The target is chicken ribonuclease CL2: ETRYEKFLRQHVDHPRTLGLMGHRYCAVMLARRQVTAPGRPCKPSNTFVHAPAEDLVATCTRPADATGFHSTSTPMDITACRLRGGDTRPPCNYRARQLHHHVRVSCLDGLPVHLAGTHAS

The starting antibody Fv, with heavy (HC) and light (LC) chains each numbered sequentially, is: VH: QVQLVQSGAEVKKPGASVKVSCKAFGYTFTSYYIHWVRQAPGQGLEWVGWILPGNGATNYAQKFQGRVTMTRDTSISTAYMELSRLRSDDTAVYYCARRRRLELAFAIWGQGTMVTVSS VL: DIQMTQSPSSVSASVGDRVTIACRASESIGHELNWYQQRPGKAPQLLIYAASRLESGVPSRFSGSGSGTDFTLTINSLQPEDFATYYCQQSYDTPRTFGGGTKLEIK

Predicted structure:
Amino acid sequence: ETRYEKFLRQHVDHPRTLGLMGHRYCAVMLARRQVTAPGRPCKPSNTFVHAPAEDLVATCTRPADATGFHSTSTPMDITACRLRGGDTRPPCNYRARQLHHHVRVSCLDGLPVHLAGTHAS
Amino acid sequence: QVQLVQSGAEVKKPGASVKVSCKAFGYTFTSYYIHWVRQAPGQGLEWVGWILPGNGATNYAQKFQGRVTMTRDTSISTAYMELSRLRSDDTAVYYCARRRRLELAFAIWGQGTMVTVSS
Amino acid sequence: DIQMTQSPSSVSASVGDRVTIACRASESIGHELNWYQQRPGKAPQLLIYAASRLESGVPSRFSGSGSGTDFTLTINSLQPEDFATYYCQQSYDTPRTFGGGTKLEIK
């Protein structure tokens, strides 16, 4: 698995998987995408982006900000999953938030390899 | 087809500068980084840096910082690498290369440009 | 910078032999390891990417394996055209770095 393929596995769900709402989306998708490796602590948060992977790749040709990250030119639908209660031991319990945010990534040779965050504007 | 074609061999004296060109064919020039890699005679491969032609952004290996300048002319789909204050140990073949769409390995290489620095 | 150590620096072998070439990274690079073949006077050609994936048109006698820090290139039945220099390269981080090369010579 390359870094770009890992980025896609952990962060891109497009079109958005149907039939999963709220905390169920996070519970199912974090397990399905194997975001937490077996025997490893729960990840404190994970964001799924509901836009074509091509739009995130295109973001890597935009100018980087002062910290070296690239933000999407338009906001995207996302699901932000955040660990409930601070317990990092599986089973991992997440709450979900549906947001419309710019996505901020780091890039390697024009491919996104890390989701650094999101922001409203 | 996708291809990179480089300028011809150069012979330079120490202290001079050289500018090697890399003309791109068969793809959207502004969308892919052009990497420069050199190889001294009988030696291995050494990464020099990259340029993103779409915005002119560059990144240089620390060894070349201050001596290398990478530029491009998008109207003729051509990238350039200029190396200044040449020394005899800059004698090498200089390659341009780029990746395929979704992989980072250098799948496409120019034919190479021999630069010889001698007194 | 991630340093790539390649061994052996040269190997002498006969047509039909099986040859392995090792490449070690100074820190984990996952699967971001590429192999190139370079014939005398020619540009390098991509052979294997992502540690084990064959580039289109590369004969199946070539295979790559490994992850993390330790990688190998294997040629299972050496052909006359395989006598060349082989380089590994990491694409995990900038700067891209190459192994020192392995020259494969006819015995």
């Amino acid at each position: 698995e390359t870094r770009y393929e890992k980025f896609l596995r952990q962060h891109v769900d497009h079109p958005r998987t149907l039939g999963l709402m709220g905390h169920r989306y996070c519970a199912v998708m974090l397990a399905r995408r194997q975001v937490t490796a077996p025997g490893r602590p729960c990840k404190p948060s994970n964001t799924f982006v509901h836009a074509p992977a091509e739009d995130l790749v295109a973001t890597c040709t935009r100018p980087a900000d002062a910290t070296g990250f690239h933000s999407t030119s338009t906001p995207m639908d996302i699901t932000a999953c955040r660990l409930r209660g601070g317990d990092t031991r599986p089973p991992c319990n997440y709450r979900a938030r549906q947001l419309h945010h710019h996505v901020r990534v780091s890039c390697l040779d024009g491919l996104p390899v890390h989701l650094a965050g999101t922001h409203a504007s | 087809q996708v291809q990179l074609v480089q300028s011809g061999a150069e012979v330079k004296k120490p202290g001079a500068s050289v500018k090697v060109s890399c003309k791109a064919f068969g793809y959207t020039f502004t969308s892919y980084y052009i990497h420069w890699v050199r190889q001294a005679p009988g030696q291995g491969l050494e990464w020099v840096g990259w340029i993103l032609p779409g915005n002119g952004a560059t990144n240089y290996a620390q060894k070349f910082q201050g001596r290398v300048t990478m530029t491009r002319d998008t109207s003729i789909s051509t990238a350039y690498m200029e190396l200044s204050r040449l020394r005899s140990d800059d004698t090498a073949v200089y390659y341009c290369a780029r990746r395929r769409r979704l992989e980072l390995a250098f799948a496409i290489w120019g034919q190479g440009t021999m630069v010889t620095v001698s007194s | 910078d991630i340093q790539m150590t390649q061994s052996p620096s040269s190997v002498s072998a006969s047509v039909g032999d099986r040859v392995t070439i090792a490449c070690r990274a100074s820190e984990s690079i996952g699967h971001e390891l590429n192999w190139y073949q370079q014939r005398p006077g020619k540009a390098p050609q991509l052979l294997i990417y992502a540690a084990s994936r064959l580039e289109s048109g590369v004969p199946s006698r070539f295979s790559g394996s490994g992850s993390g820090t330790d990688f190998t290139l294997t040629i299972n039945s050496l052909q006359p055209e395989d006598f060349a220099t082989y380089y590994c390269q990491q694409s995990y981080d900038t700067p891209r770095t190459f192994g020192g090369g392995t020259k494969l010579e006819i015995k």

All structures and binding effects here are computed estimates that experiments would have to confirm.

The first mutant carries HC R101Y in CDR-H3, and predicted affinity is essentially unchanged. The arginine only grazes target Leu111, and the tyrosine adds equally faint contacts with target Glu54 and Val57. The ring apparently finds little to hold, and the starting design is kept.

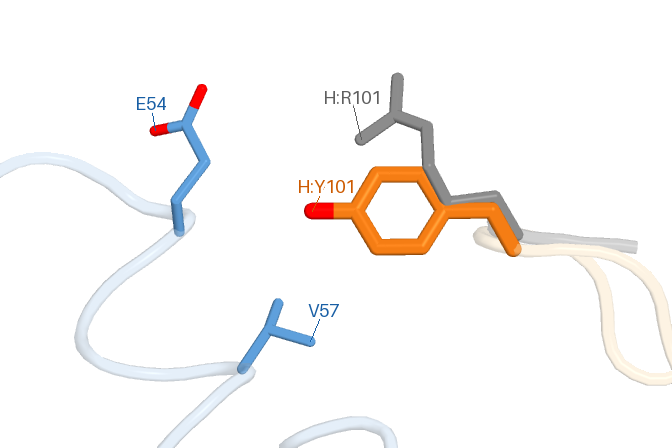
HC R101Y beside target Glu54 and Val57, with the old side chain gray, the new one orange and target residues blue. Here and below, any dashes link polar atoms that lie close in one sampled model; the description keeps to bonds found in a majority of the models.

Combining LC H31R, Y92E and D93I makes the modelled interface deteriorate sharply. Beforehand, LC His31 in CDR-L1 hydrogen-bonds to the backbone of target Glu1, while in CDR-L3, LC Tyr92 lies against target Arg3 and LC Asp93 brushes target Leu108. The mutant cannot be placed reliably, so no single swap can be blamed, and all are dropped.

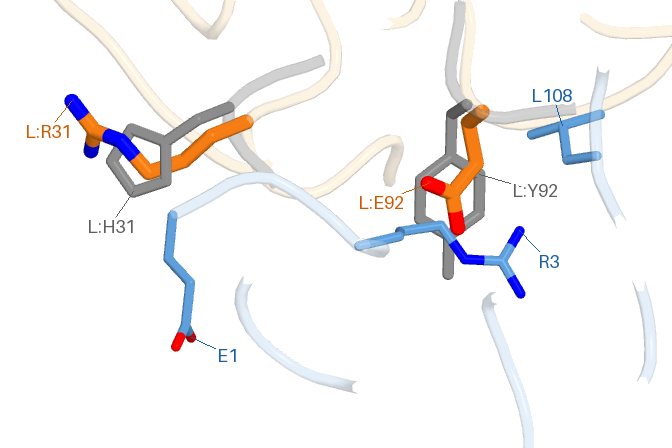
LC Y92E and H31R with target Glu1, Arg3 and Leu108.

With HC L52N, LC E32D and LC D93E, the next mutant comes out ahead in the prediction and becomes the best design so far. In CDR-H2, HC Asn52 gives up the leucine's packing against target Thr61 for a lighter touch. The shorter LC Asp32 keeps a hydrogen bond to the backbone of target Arg3 but no longer rests against that residue, and LC Glu93 stays peripheral.

Meanwhile, target Asp109 gains hydrogen bonds from HC Trp50 and LC Thr94 and loses those from HC His35 and HC Arg99. This rearrangement may underlie the gain, though which swap drives it is unclear.

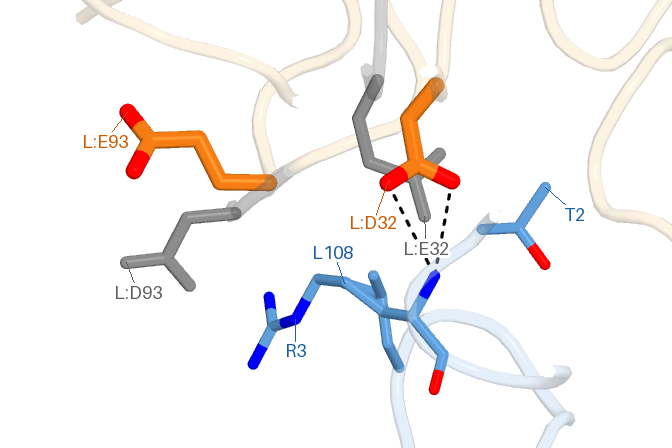
LC E32D and D93E with target Thr2, Arg3 and Leu108.

Adding HC R99Y, LC R53Y and LC T94Y greatly decreases predicted affinity. In the best design so far, HC Arg99 rests on target Leu111, LC Arg53 in CDR-L2 forms a salt bridge with target Glu5, and LC Thr94 bonds to target Asp109. No dependable binding geometry emerges afterward. Removing positive charges near these acidic residues is a plausible cause, as is the bulk of the rings.

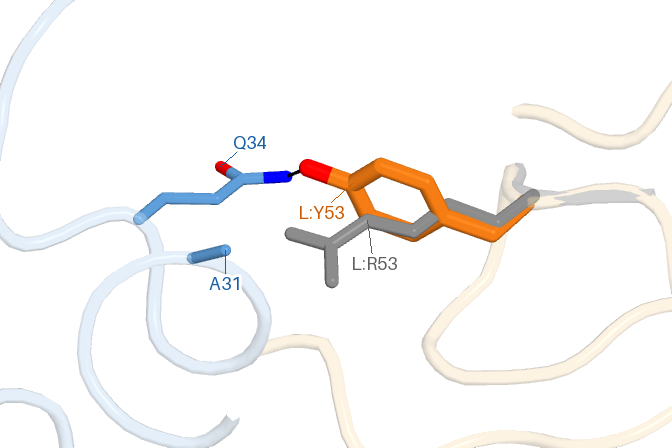
LC R53Y near target Ala31 and Gln34, with the old binder overlaid on the new pose.

A mutant with HC L102F and LC D32E, T94Y and R96K finishes about level in the prediction and is not kept. HC Phe102 meets target Tyr4 as the leucine does, LC Glu32 regains packing against target Arg3, and LC Lys96 preserves the salt bridge to target Asp109. LC Tyr94 leans on target Leu108 and bonds to the backbone of target Asp109. Each swap largely preserves an existing role, which may explain the tie.

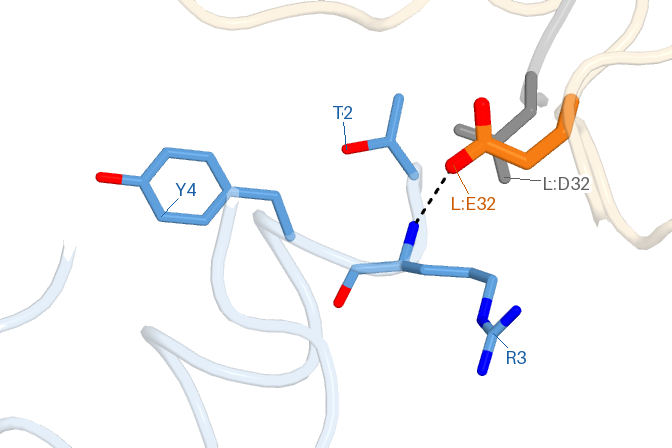
LC D32E with target Thr2, Arg3 and Tyr4.

In CDR-H3, HC L102G, E103F and L104N together improve the modelled interface, and all are carried forward. HC Glu103 sits close to the like-charged target Glu5, whereas phenylalanine removes that repulsion and settles against target Thr2 and Glu5. HC Asn104 keeps the leucine's contact with target Leu111 and trades its other packing for a hydrogen bond to the backbone of target Leu108.

HC Gly102 gives up most contact with target Tyr4, and HC Asn52 now bonds to the backbone of target Cys60. Charge relief and new backbone bonds probably contribute, but this mutant cannot separate them.

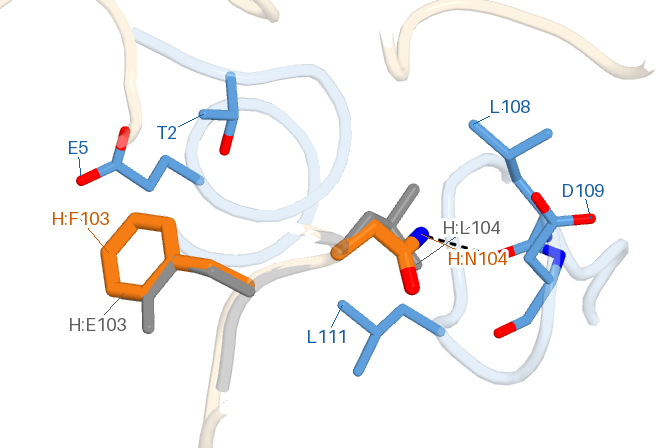
HC L104N and E103F with target Thr2, Glu5, Leu108, Asp109 and Leu111.

The combination of HC T30Y, Y33K and G54N with LC H31N is far inferior by the score. HC Thr30 and HC Gly54 merely skim target Thr61, and LC His31 holds target Glu1. HC Tyr33 in CDR-H1 is more involved, bonding to the backbone of target Cys60 and lying against target Asp109 and Gly110. Losing that ring is a reasonable suspect, though the mutant's placement is too uncertain to tell.

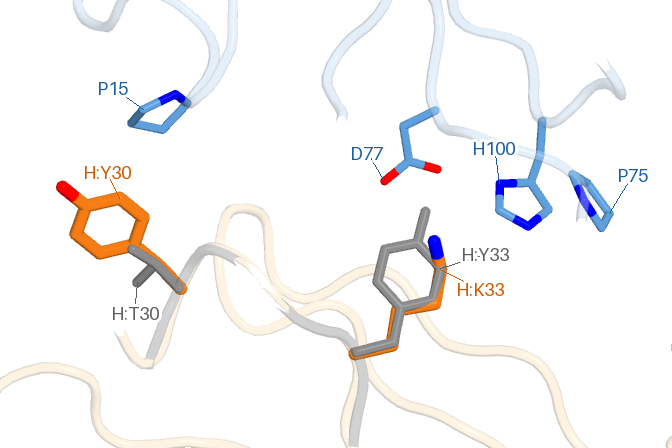
HC Y33K and T30Y near target Pro15, Pro75, Asp77 and His100, with the old binder overlaid on the new pose.

LC H31S alone leaves predicted affinity about where it is. Serine keeps the histidine's contacts with target Glu1 and adds a hydrogen bond between the two backbones. A small polar residue seems sufficient here, but the best design so far retains histidine.

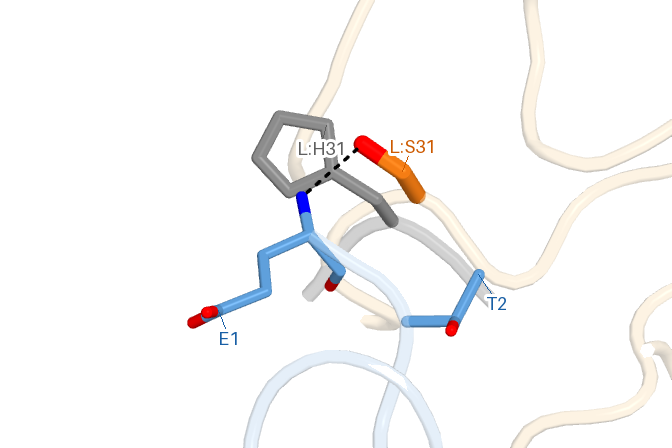
LC H31S with target Glu1 and Thr2.

Restoring leucine with HC G102L is expected to hurt badly. Packing against target Tyr4 returns, yet HC Asn52 and HC Asn55 lose their hydrogen bonds to the backbones of target Cys60 and Arg62, respectively. This lone swap shows that glycine matters in this setting, perhaps because its small size or flexibility lets CDR-H2 seat against the target.

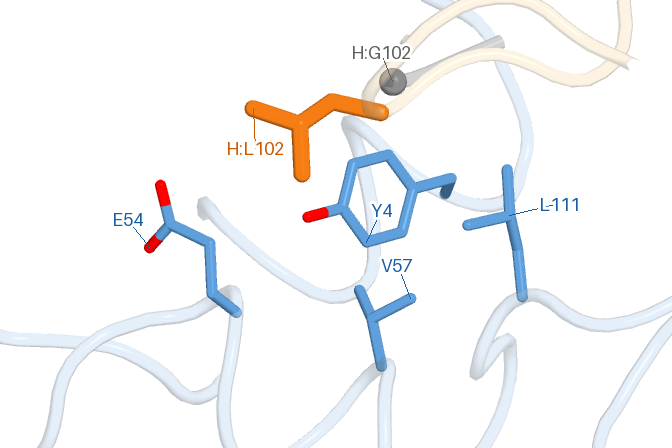
HC G102L with target Tyr4, Glu54, Val57 and Leu111.

Next, HC N52L with LC E93F and T94K comes out far behind in the prediction, with no trustworthy model of the complex. Leucine lacks the amide that suits HC Asn52 to the backbone of target Cys60. Lysine replaces LC Thr94, a partner of target Asp109, with something much longer, and phenylalanine replaces the lightly engaged LC Glu93. Any of these could contribute.

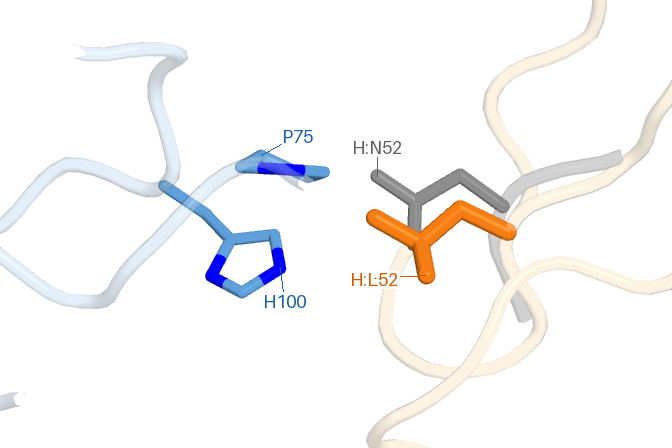
HC N52L near target Pro75 and His100, with the old binder overlaid on the new pose.

Predicted affinity decreases steeply with HC Y33R, HC R100L and LC H31S, and the binding orientation is again unresolved. The LC swap is tolerated alone, and HC Arg100 has no consistent target contact. Suspicion therefore falls on losing the ring and hydrogen bond of HC Tyr33, although HC Arg100 might help shape CDR-H3.

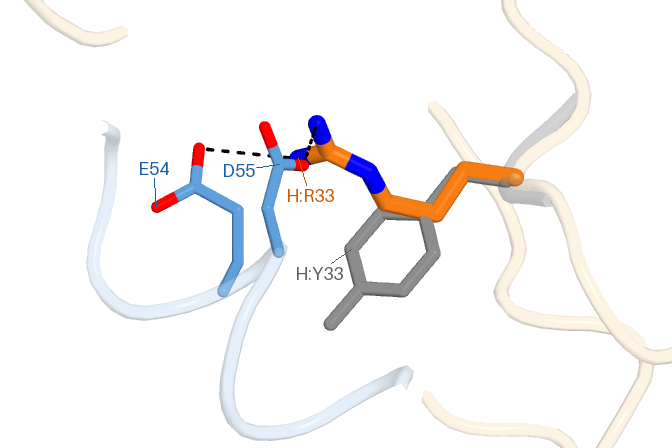
HC Y33R near target Glu54 and Asp55, with the old binder overlaid on the new pose.

A mutant bearing HC S31T, HC N55S, LC E55Q and LC T94L is slightly superior by the score and becomes the best design so far. HC Ser55 rests against target Pro63 in place of the asparagine's bond to the backbone of target Arg62. HC Thr31, like the serine, only brushes target Thr61, and LC Gln55 has no lasting contact. LC Leu94 loses the threonine's hydrogen bond to target Asp109. These contacts do not clearly explain the small gain.

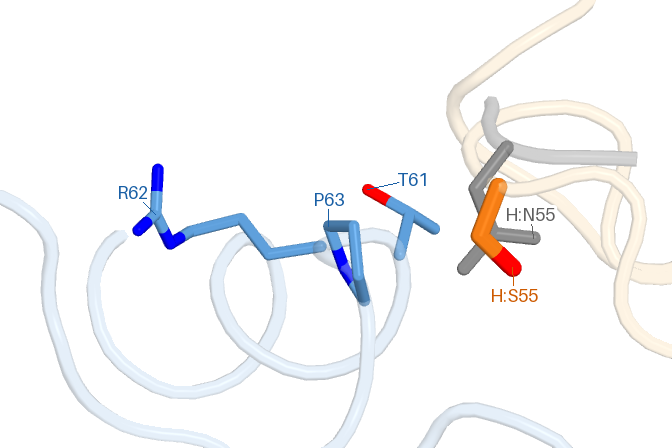
HC N55S with target Thr61, Arg62 and Pro63.

On this background, LC H31S slightly increases predicted affinity and is kept. As before, serine preserves the contacts with target Glu1 and adds a bond between the backbones. That bond may help, but since the same swap is neutral in the earlier setting, the benefit looks marginal or dependent on context.

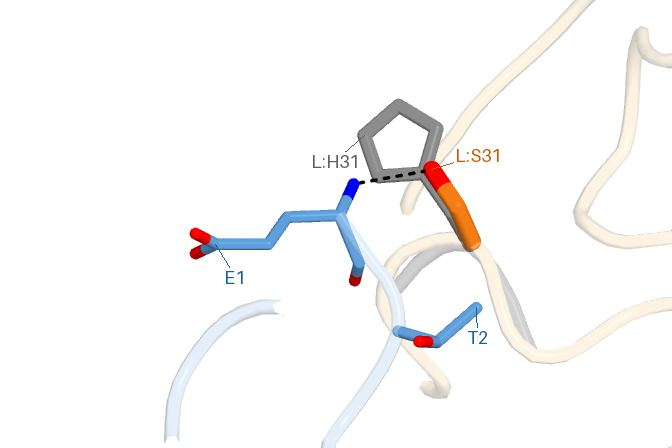
LC H31S beside target Glu1 and Thr2.

When HC Y33Q joins LC D32L, A50N and R53N, the modelled interface deteriorates severely. The swaps remove the HC Tyr33 ring, the LC Asp32 side chain at target Thr2 and Arg3, and the LC Arg53 charge opposite target Glu5. They also enlarge LC Ala50 beside target Thr2. Disturbing both chains' footholds at once may be why no reliable pose is found.

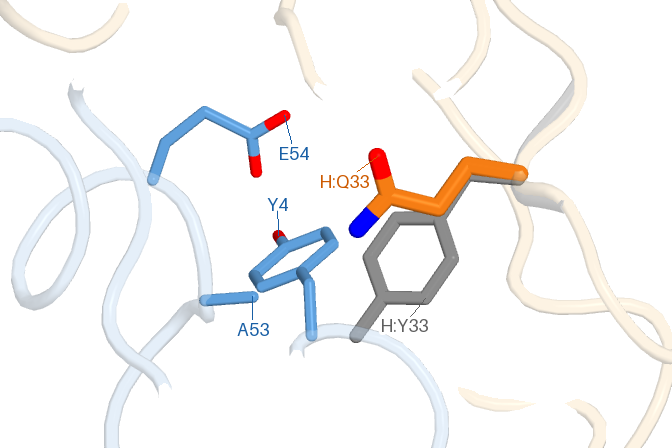
HC Y33Q near target Tyr4, Ala53 and Glu54, with the old binder overlaid on the new pose.

HC G102F comes out behind in the prediction, so glycine stays. The ring lies against target Tyr4, Glu54 and Val57, where glycine makes little contact, so the contacts alone do not explain the loss. Leucine and phenylalanine both fare worse than glycine, suggesting that a bulky side chain here costs more in loop fit than it returns in packing.

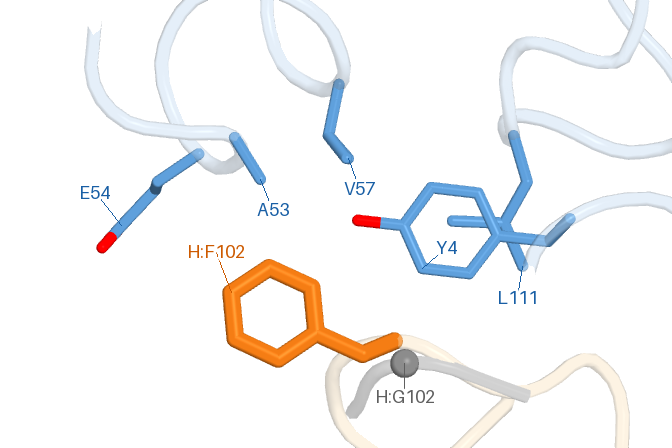
HC G102F with target Tyr4, Ala53, Glu54, Val57 and Leu111.

The overall best design carries HC S31T, L52N, N55S, L102G, E103F and L104N, with LC H31S, E32D, E55Q, D93E and T94L. It comes out far ahead of the start in the prediction, and its interface is modelled with confidence.

Its sequence is: VH: QVQLVQSGAEVKKPGASVKVSCKAFGYTFTTYYIHWVRQAPGQGLEWVGWINPGSGATNYAQKFQGRVTMTRDTSISTAYMELSRLRSDDTAVYYCARRRRGFNAFAIWGQGTMVTVSS VL: DIQMTQSPSSVSASVGDRVTIACRASESIGSDLNWYQQRPGKAPQLLIYAASRLQSGVPSRFSGSGSGTDFTLTINSLQPEDFATYYCQQSYELPRTFGGGTKLEIK

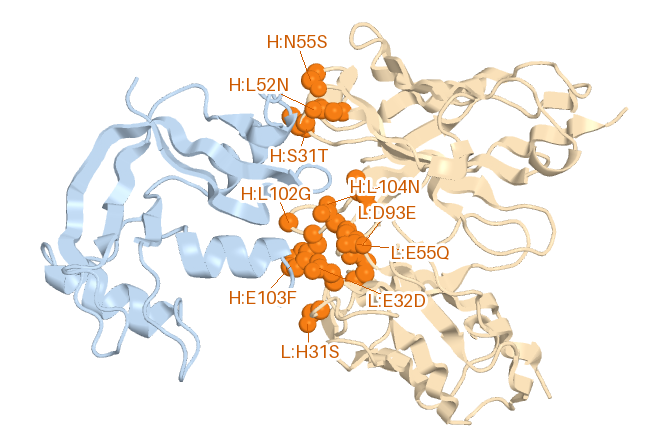
The final complex, with the target pale blue, the binder pale orange and side chains that differ from the start as orange spheres.

Against this target, the predictions favor surrounding its Asp109 with aromatic and positive residues: HC Tyr33 and HC His35 for packing, HC Trp50 for a hydrogen bond and LC Arg96 for a salt bridge. Positive partners also suit target Glu5 and Glu54, which pair with LC Arg53 and HC Arg101. An uncharged ring at HC 103 fits against target Thr2 and Glu5, while LC Tyr92 lies along target Arg3 and HC Arg99 along target Leu111.

They also favor short polar residues facing the target's backbone, namely LC Ser31 and LC Asp32 at its N-terminus, HC Asn52 at its Cys60 and Thr61, and HC Asn104 at its Leu108. The clearest single-position preference is for glycine over a bulky residue at HC 102. On the weaker evidence of combined swaps, the predictions argue against placing an acid beside target Glu5 and against replacing HC Tyr33, LC Arg53 or LC Tyr92.